# Side-chain swaps in a nanobody against a Vallitalea DUF1292 protein

The target was a DUF1292 domain-containing protein from Vallitalea.

Target sequence: METIVFTFEETGEDVEFAILSSLEYEEETYLLAVEKDELELDDMTAYVLKAISLDGEDVIYEIVDDDDELLPVSEKLMDLVEDIDIDM

Starting nanobody, numbered sequentially along the chain: QVQLVESGGGSVQAGGSLRLSCAASGQTSSIATYGWFRQAPGKEREGVAALSRRLGSTYYADSVKGRFTVSLDNAKNTVYLQMNSLKPEDTALYYCAAISPIRIRGLRPESYDYWGQGTQVTVSA

This is the structural model for those sequences.
Amino acid sequence: METIVFTFEETGEDVEFAILSSLEYEEETYLLAVEKDELELDDMTAYVLKAISLDGEDVIYEIVDDDDELLPVSEKLMDLVEDIDIDM
Amino acid sequence: QVQLVESGGGSVQAGGSLRLSCAASGQTSSIATYGWFRQAPGKEREGVAALSRRLGSTYYADSVKGRFTVSLDNAKNTVYLQMNSLKPEDTALYYCAAISPIRIRGLRPESYDYWGQGTQVTVSA
Repeated sequence: METIVFTFEETGEDVEFAILSSLEYEEETYLLAVEKDELELDDMTAYVLKAISLDGEDVIYEIVDDDDELLPVSEKLMDLVEDIDIDM
Repeated sequence: QVQLVESGGGSVQAGGSLRLSCAASGQTSSIATYGWFRQAPGKEREGVAALSRRLGSTYYADSVKGRFTVSLDNAKNTVYLQMNSLKPEDTALYYCAAISPIRIRGLRPESYDYWGQGTQVTVSA
């Protein structure tokens, strides 16, 4: 399973995310991510991340916190989940 | 702050249907996940159904799959639990709950911050 380390801007805290799925939509890359430590639980904290390219070499991720931006991608991200048993 | 008020409970014979409502008020735009929970006398509170507003996903406990449906009316800030084919084992106090983060599955009561007072459902044989 692919993982990334995400740093929360507000606290500076690093969290390891497991990536459940990814989607290219309108030339943006979106990830559905969950906290790795929660993968074995009946309930997981999820985030939708958007990849932001910095001059073509580094990529940072931002949490998508806008319902209008989430609407076109959320169902597709959930449909693409392969590594865990999620019942839609 | 968010306030949740359940309604729609009552008594029904086995095989019947009820629809529970959960009216949410306050800072509801911050809520990403709603859940329905229940507690029968002498038992621990258990998850019944959860809905992620932001992902558009639902999840159900095995004991209610195919019989219960959770839904959300965003315009009214109201979450519903449609309960069909009710059994005496469904008798319990039903709670609505909410939390800001997106939750996948979402049947763990310890994860929820906001709770209603509950509405009683009684199913007689």

All structures and binding effects were computational predictions, and none was tested by experiment.

## Variant 1: I102L

The nanobody's CDR3 residue I102, which lay against target A46 and shared a backbone hydrogen bond with it, was changed to leucine. The swap was classified as strongly reducing predicted affinity and was dropped. No reliable binding pose emerged. Isoleucine's β-branched side chain may have favored the extended backbone needed to pair with the target strand.

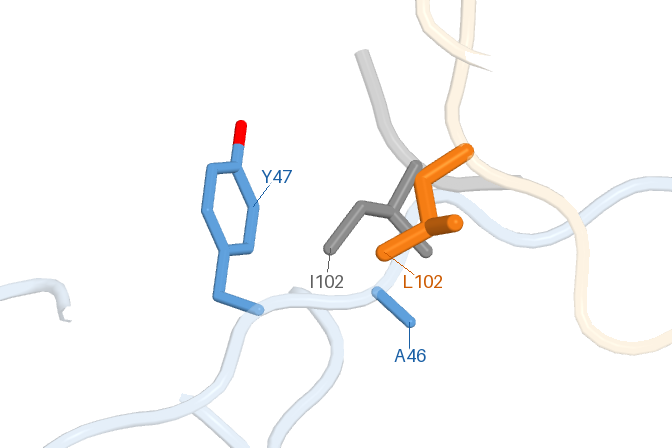
I102L beside target A46 and Y47, with the old side chain gray, the new one orange and target residues blue. In every panel, a dashed line is a polar contact in that particular model; the description keeps to bonds found in a majority of the models.

## Variant 2: S111Y

Tyrosine replaced CDR3 residue S111, a hydrogen-bond partner of target D43. According to the model, this likely diminished binding greatly, so serine stayed. The nanobody could not be placed with confidence, leaving the cause unclear; the ring may have been hard to accommodate in this version of the loop.

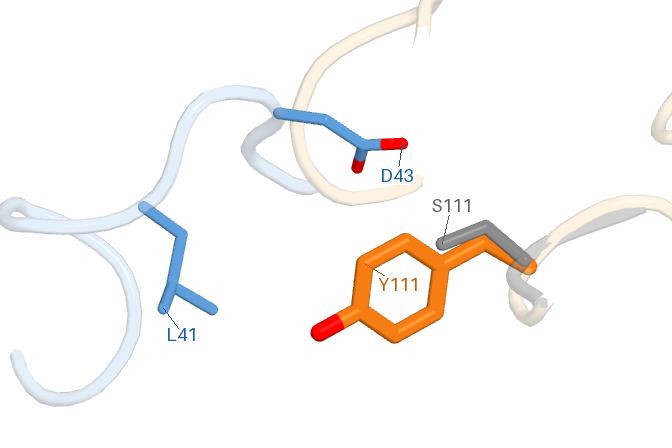
S111Y laid onto the earlier design's pose, with target L41 and D43.

## Variant 3: I104W

CDR3 residue I104, swapped here for tryptophan, had touched target M44, A46 and I86 and formed a backbone hydrogen bond with M44. The predicted outcome for target engagement was a large loss, and the swap was discarded. The model found no dependable pose, possibly because the indole was too bulky for this hydrophobic site.

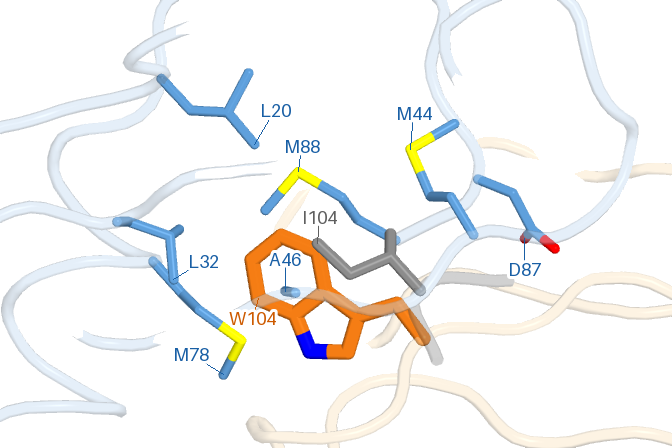
I104W with target L20, L32, M44, A46, M78, D87 and M88.

## Variant 4: I99T

I99 in CDR3, which had no consistent contact with the target, became threonine. The prediction classed this swap as affinity-enhancing, making the variant the best design so far. T99 had no consistent contact either, and binder I104 lost its contact with target I86. The contacts did not explain the gain, though an effect on loop shape was possible.

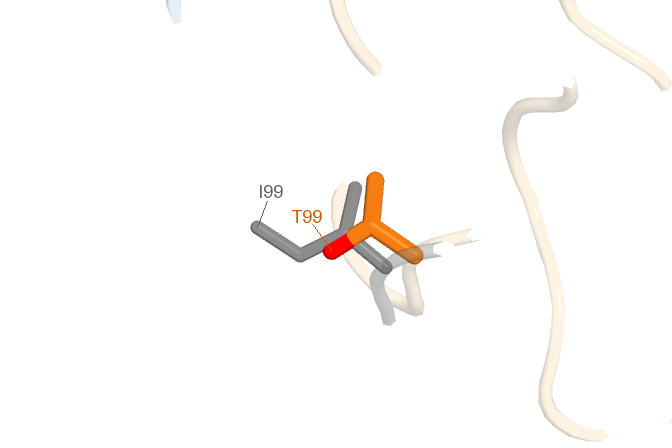
I99T, with no target residue close enough to be drawn.

## Variant 5: I104Y

Tyrosine replaced binder I104, which still rested on target M44 and A46 and paired with the M44 backbone. The model indicated that binding was likely much weaker, and isoleucine was retained. No trustworthy complex was obtained. As with tryptophan, a broad, rigid ring may have fitted poorly.

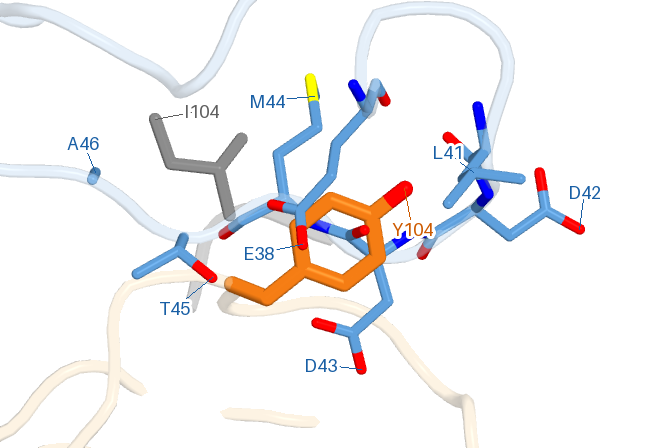
I104Y laid onto the earlier design's pose, with target E38 and L41 through A46.

## Variant 6: L55Q

L55 in CDR2, nestled against target L32 and M78, was changed to glutamine. The computed result was a large loss of engagement, so leucine stayed. The pose became uncertain. A polar amide was probably a poor substitute against two nonpolar side chains, where it would shed water without gaining good hydrogen bonds.

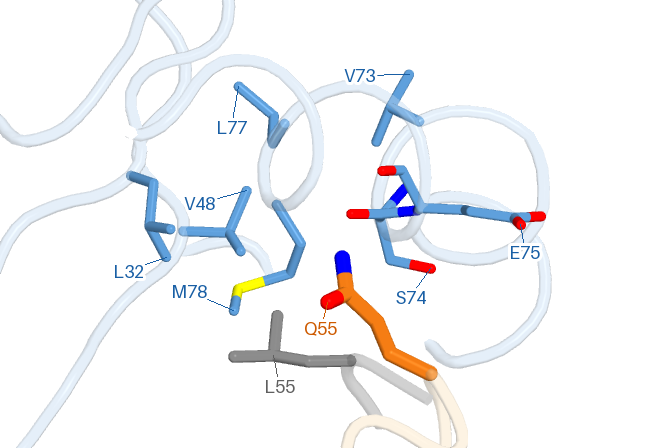
L55Q laid onto the earlier design's pose, with target residues including L32, V48, S74 and M78.

## Variant 7: P101Q

Glutamine replaced CDR3 residue P101, which only grazed target T45. The predicted classification was affinity-enhancing, and the swap joined I99T in the best design so far. Q101 settled against T45, while binder I104 regained contact with target I86. The longer side chain, or release from proline's backbone constraint, may have improved the fit along the target strand.

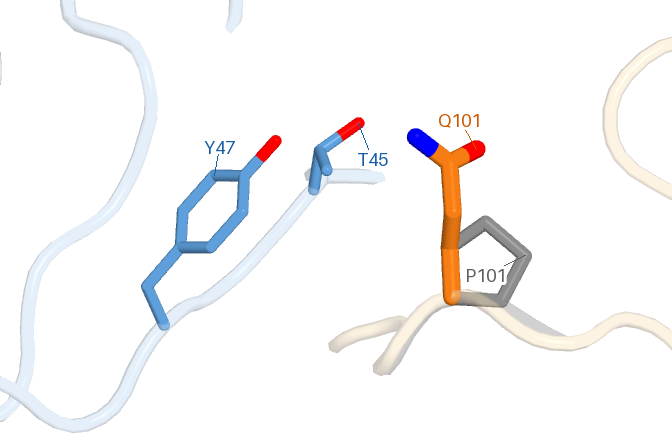
P101Q with target T45 and Y47.

## Variant 8: Y112I

Y112 in CDR3, in marginal contact with target D43, was swapped for isoleucine. By the model's estimate, this likely weakened binding severely, and it was not kept. No convincing pose remained. So slight a contact did not account for the loss; the tyrosine may instead have supported the loop's own fold.

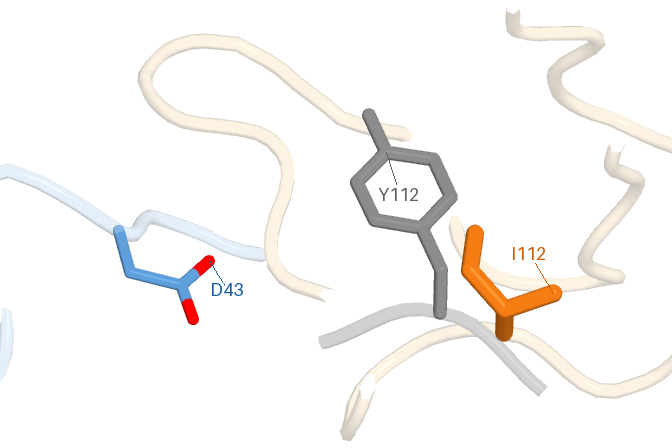
Y112I with target D43.

## Variant 9: R54Y

CDR2 residue R54 became tyrosine. The arginine had formed a salt bridge with target D67, touched D65 and L70, and made hydrogen bonds to the D65 backbone and, through its own backbone, to S74. The predicted outcome for engagement was an improvement, and the swap was carried forward.

Y54 hydrogen-bonded to target D67, lay against D67, L70 and L71, and shared a backbone hydrogen bond with E75. Binder L55 also gained contact with target S74. The ring probably suited the helix's leucines, while its hydroxyl could preserve a polar link to the aspartate.

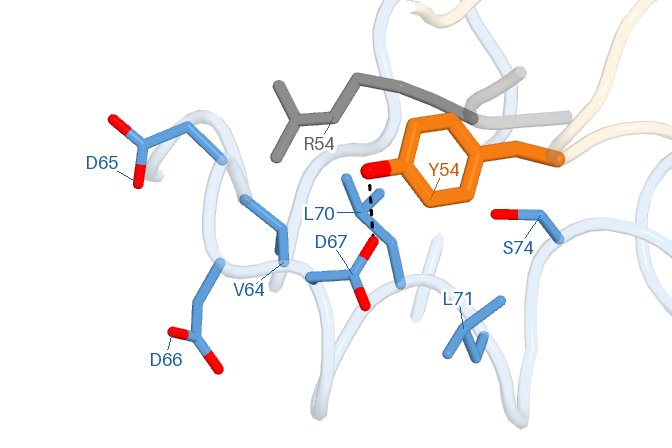
R54Y with target V64 through D67, L70, L71 and S74.

## Variant 10: R108H

Histidine replaced CDR3 residue R108, which leaned on target D43 and hydrogen-bonded to it through the binder backbone. The swap was classified as roughly neutral for predicted affinity and was not adopted. H108 kept both interactions and also touched target D42. Binder Y59 reached target D87, and the binder L107 backbone bonded to target D43. The tolerance may have reflected a hydrogen bond that needed no particular side chain.

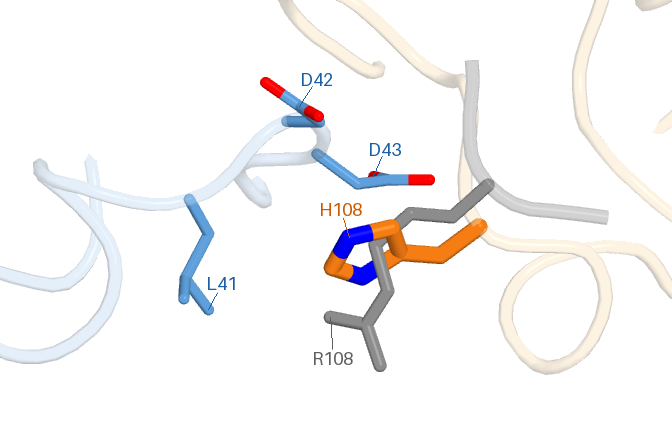
R108H with target L41, D42 and D43.

## Variant 11: S111Y

Binder S111, still hydrogen-bonded to target D43, was again changed to tyrosine, now alongside R54Y, I99T and P101Q. The model suggested that this likely had little effect on binding, and serine stayed.

Y111 rested against target D43 without the hydrogen bond. Binder L107 gained a backbone hydrogen bond to that aspartate, and binder R108 gained a salt bridge with target D42, perhaps compensating. The contrast with variant 2 suggested that the intervening swaps had made the interface more tolerant.

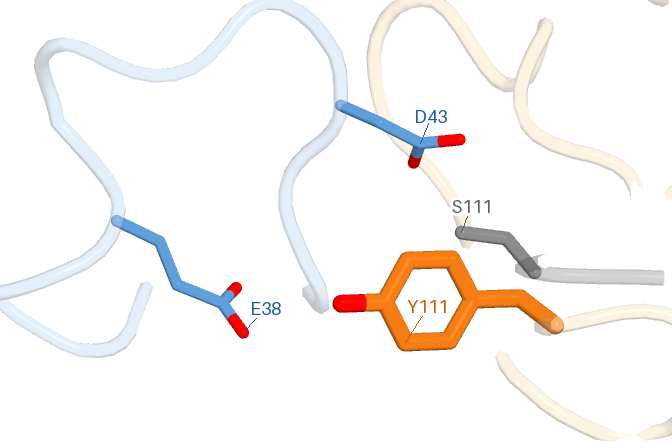
S111Y with target E38 and D43.

## Variant 12: Y54G

Glycine replaced binder Y54, which had covered target D67, L70 and L71 and hydrogen-bonded to D67 and E75. The modeled outcome for engagement was a large loss, so tyrosine was retained. G54 made only a backbone hydrogen bond to target S74, although binder R108 gained contact with target D42. Removing the side chain probably cost CDR2 much of its hold on the helix.

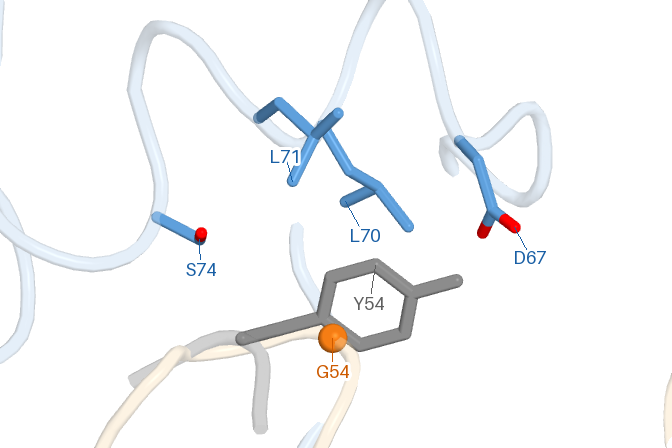
Y54G with target D67, L70, L71 and S74.

## Variant 13: I104F

Binder I104, now touching target M44, A46 and I84 and still paired with the M44 backbone, became phenylalanine. The prediction classed the swap as strongly affinity-reducing, and it was dropped.

F104 kept the backbone bond and contacted target L20, L32, V34, M44, A46 and M78, but no longer I84. These broader contacts did not explain the loss. The ring may have crowded the site or strained the loop, consistent with the other aromatic swaps here.

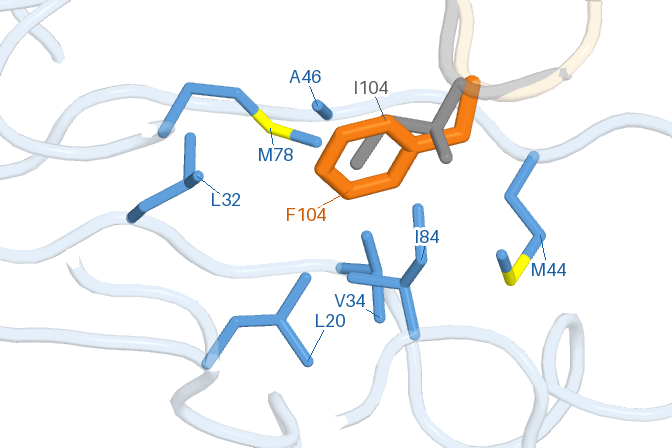
I104F with target L20, L32, V34, M44, A46, M78 and I84.

## Variant 14: I104R

Arginine replaced binder I104 amid target M44, A46 and I84. According to the model, binding likely fell sharply, and the best design so far was unchanged. The complex had no well-defined arrangement, plausibly because a long, charged side chain was costly to bury among nonpolar residues.

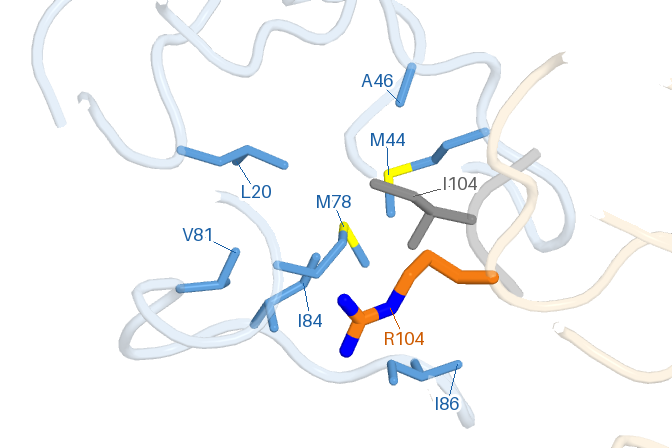
I104R with target L20, M44, A46, M78, V81, I84 and I86.

## Variant 15: I104D

The same binder isoleucine, with the same target neighbors, was swapped for aspartate. The expected outcome for engagement was a large loss, and isoleucine stayed. Again the model could not settle on a pose. A short carboxylate probably gave up hydrophobic contact while bringing negative charge toward an already acidic target.

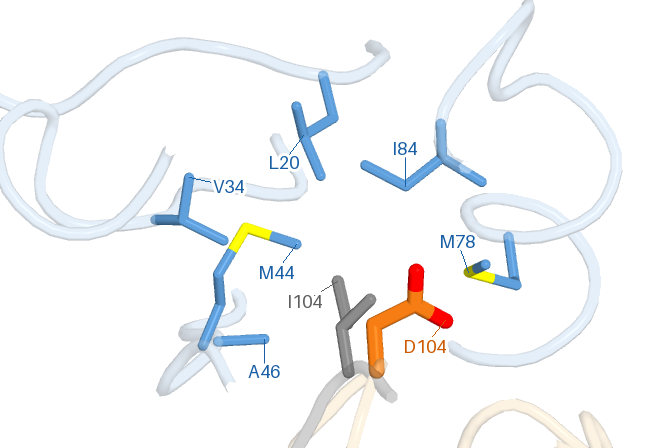
I104D laid onto the earlier design's pose, with target L20, V34, M44, A46, M78 and I84.

## Variant 16: S57G

S57 in CDR2, which lightly brushed target M78, was changed to glycine. The computed classification was affinity-reducing, and the swap was set aside. G57 made only a glancing contact with target M88, while binder Y59 gained contact with target D87. These changes explained little; glycine may have made the loop too flexible.

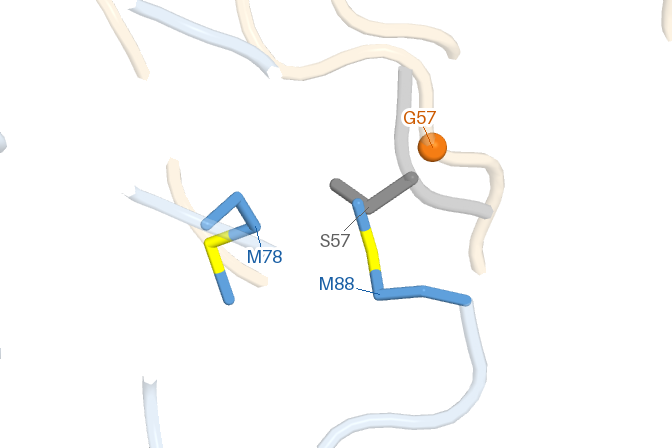
S57G with target M78 and M88.

## Variant 17: S57R

Arginine replaced binder S57, whose contact with target M78 was faint. The model indicated that the swap likely enhanced binding, and it was kept. R57 lay along target M78 and formed a salt bridge with D79. Its aliphatic stem and charged tip appeared to suit this adjacent nonpolar and acidic pair.

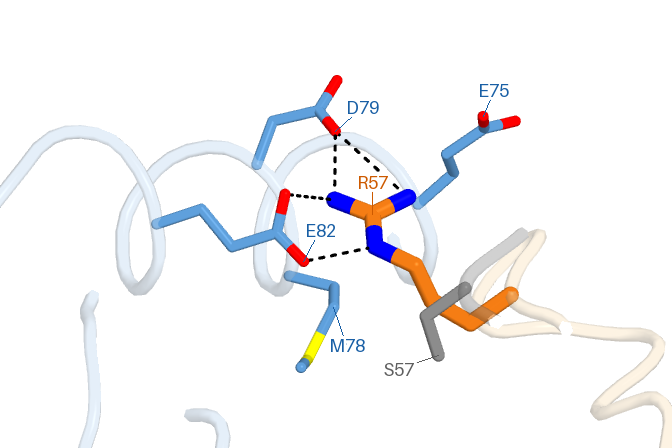
S57R with target E75, M78, D79 and E82.

## The design combining R54Y, S57R, I99T and P101Q

Variant 17 was the best overall, with a confidently modeled interface and far better predicted binding than the starting nanobody.

Final sequence: QVQLVESGGGSVQAGGSLRLSCAASGQTSSIATYGWFRQAPGKEREGVAALSRYLGRTYYADSVKGRFTVSLDNAKNTVYLQMNSLKPEDTALYYCAATSQIRIRGLRPESYDYWGQGTQVTVSA

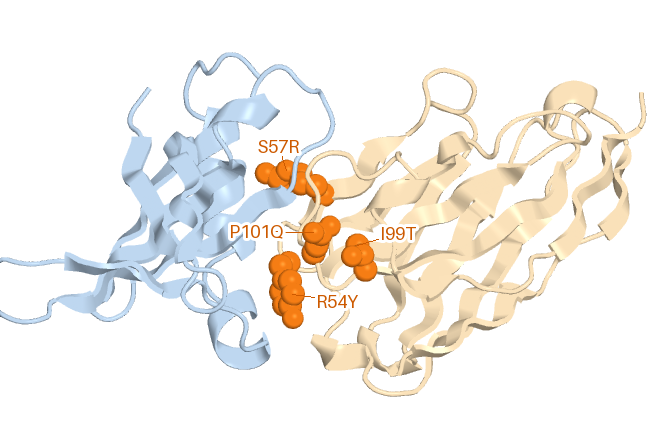
The whole final complex, with the target pale blue, the binder pale orange and side chains that differ from the start as orange spheres.

## What the predictions favored

Against the helical surface spanning target D67 to D79, the predictions favored CDR2 side chains that combined nonpolar contact with a polar tip: tyrosine at 54 and arginine at 57. Between them, hydrophobic leucine was preferred to glutamine at 55. Binder R53, which was never varied, supplied a salt bridge to target D67.

Along target M44 to A46, the predictions favored isoleucine at CDR3 positions 102 and 104, both of which paired with the target backbone, and glutamine at 101. Threonine was preferred at 99 despite lacking a steady contact. Binder R103 and R105, also unvaried, formed salt bridges with target D43 and D42, respectively, while the backbone of binder residues 106 to 108 hydrogen-bonded to target D43.

The predictions argued against aromatic or charged residues at binder position 104, leucine at 102, glycine at 54 or 57, and isoleucine in place of Y112. Additional contacts alone did not ensure better predicted binding, as I104F and R108H showed.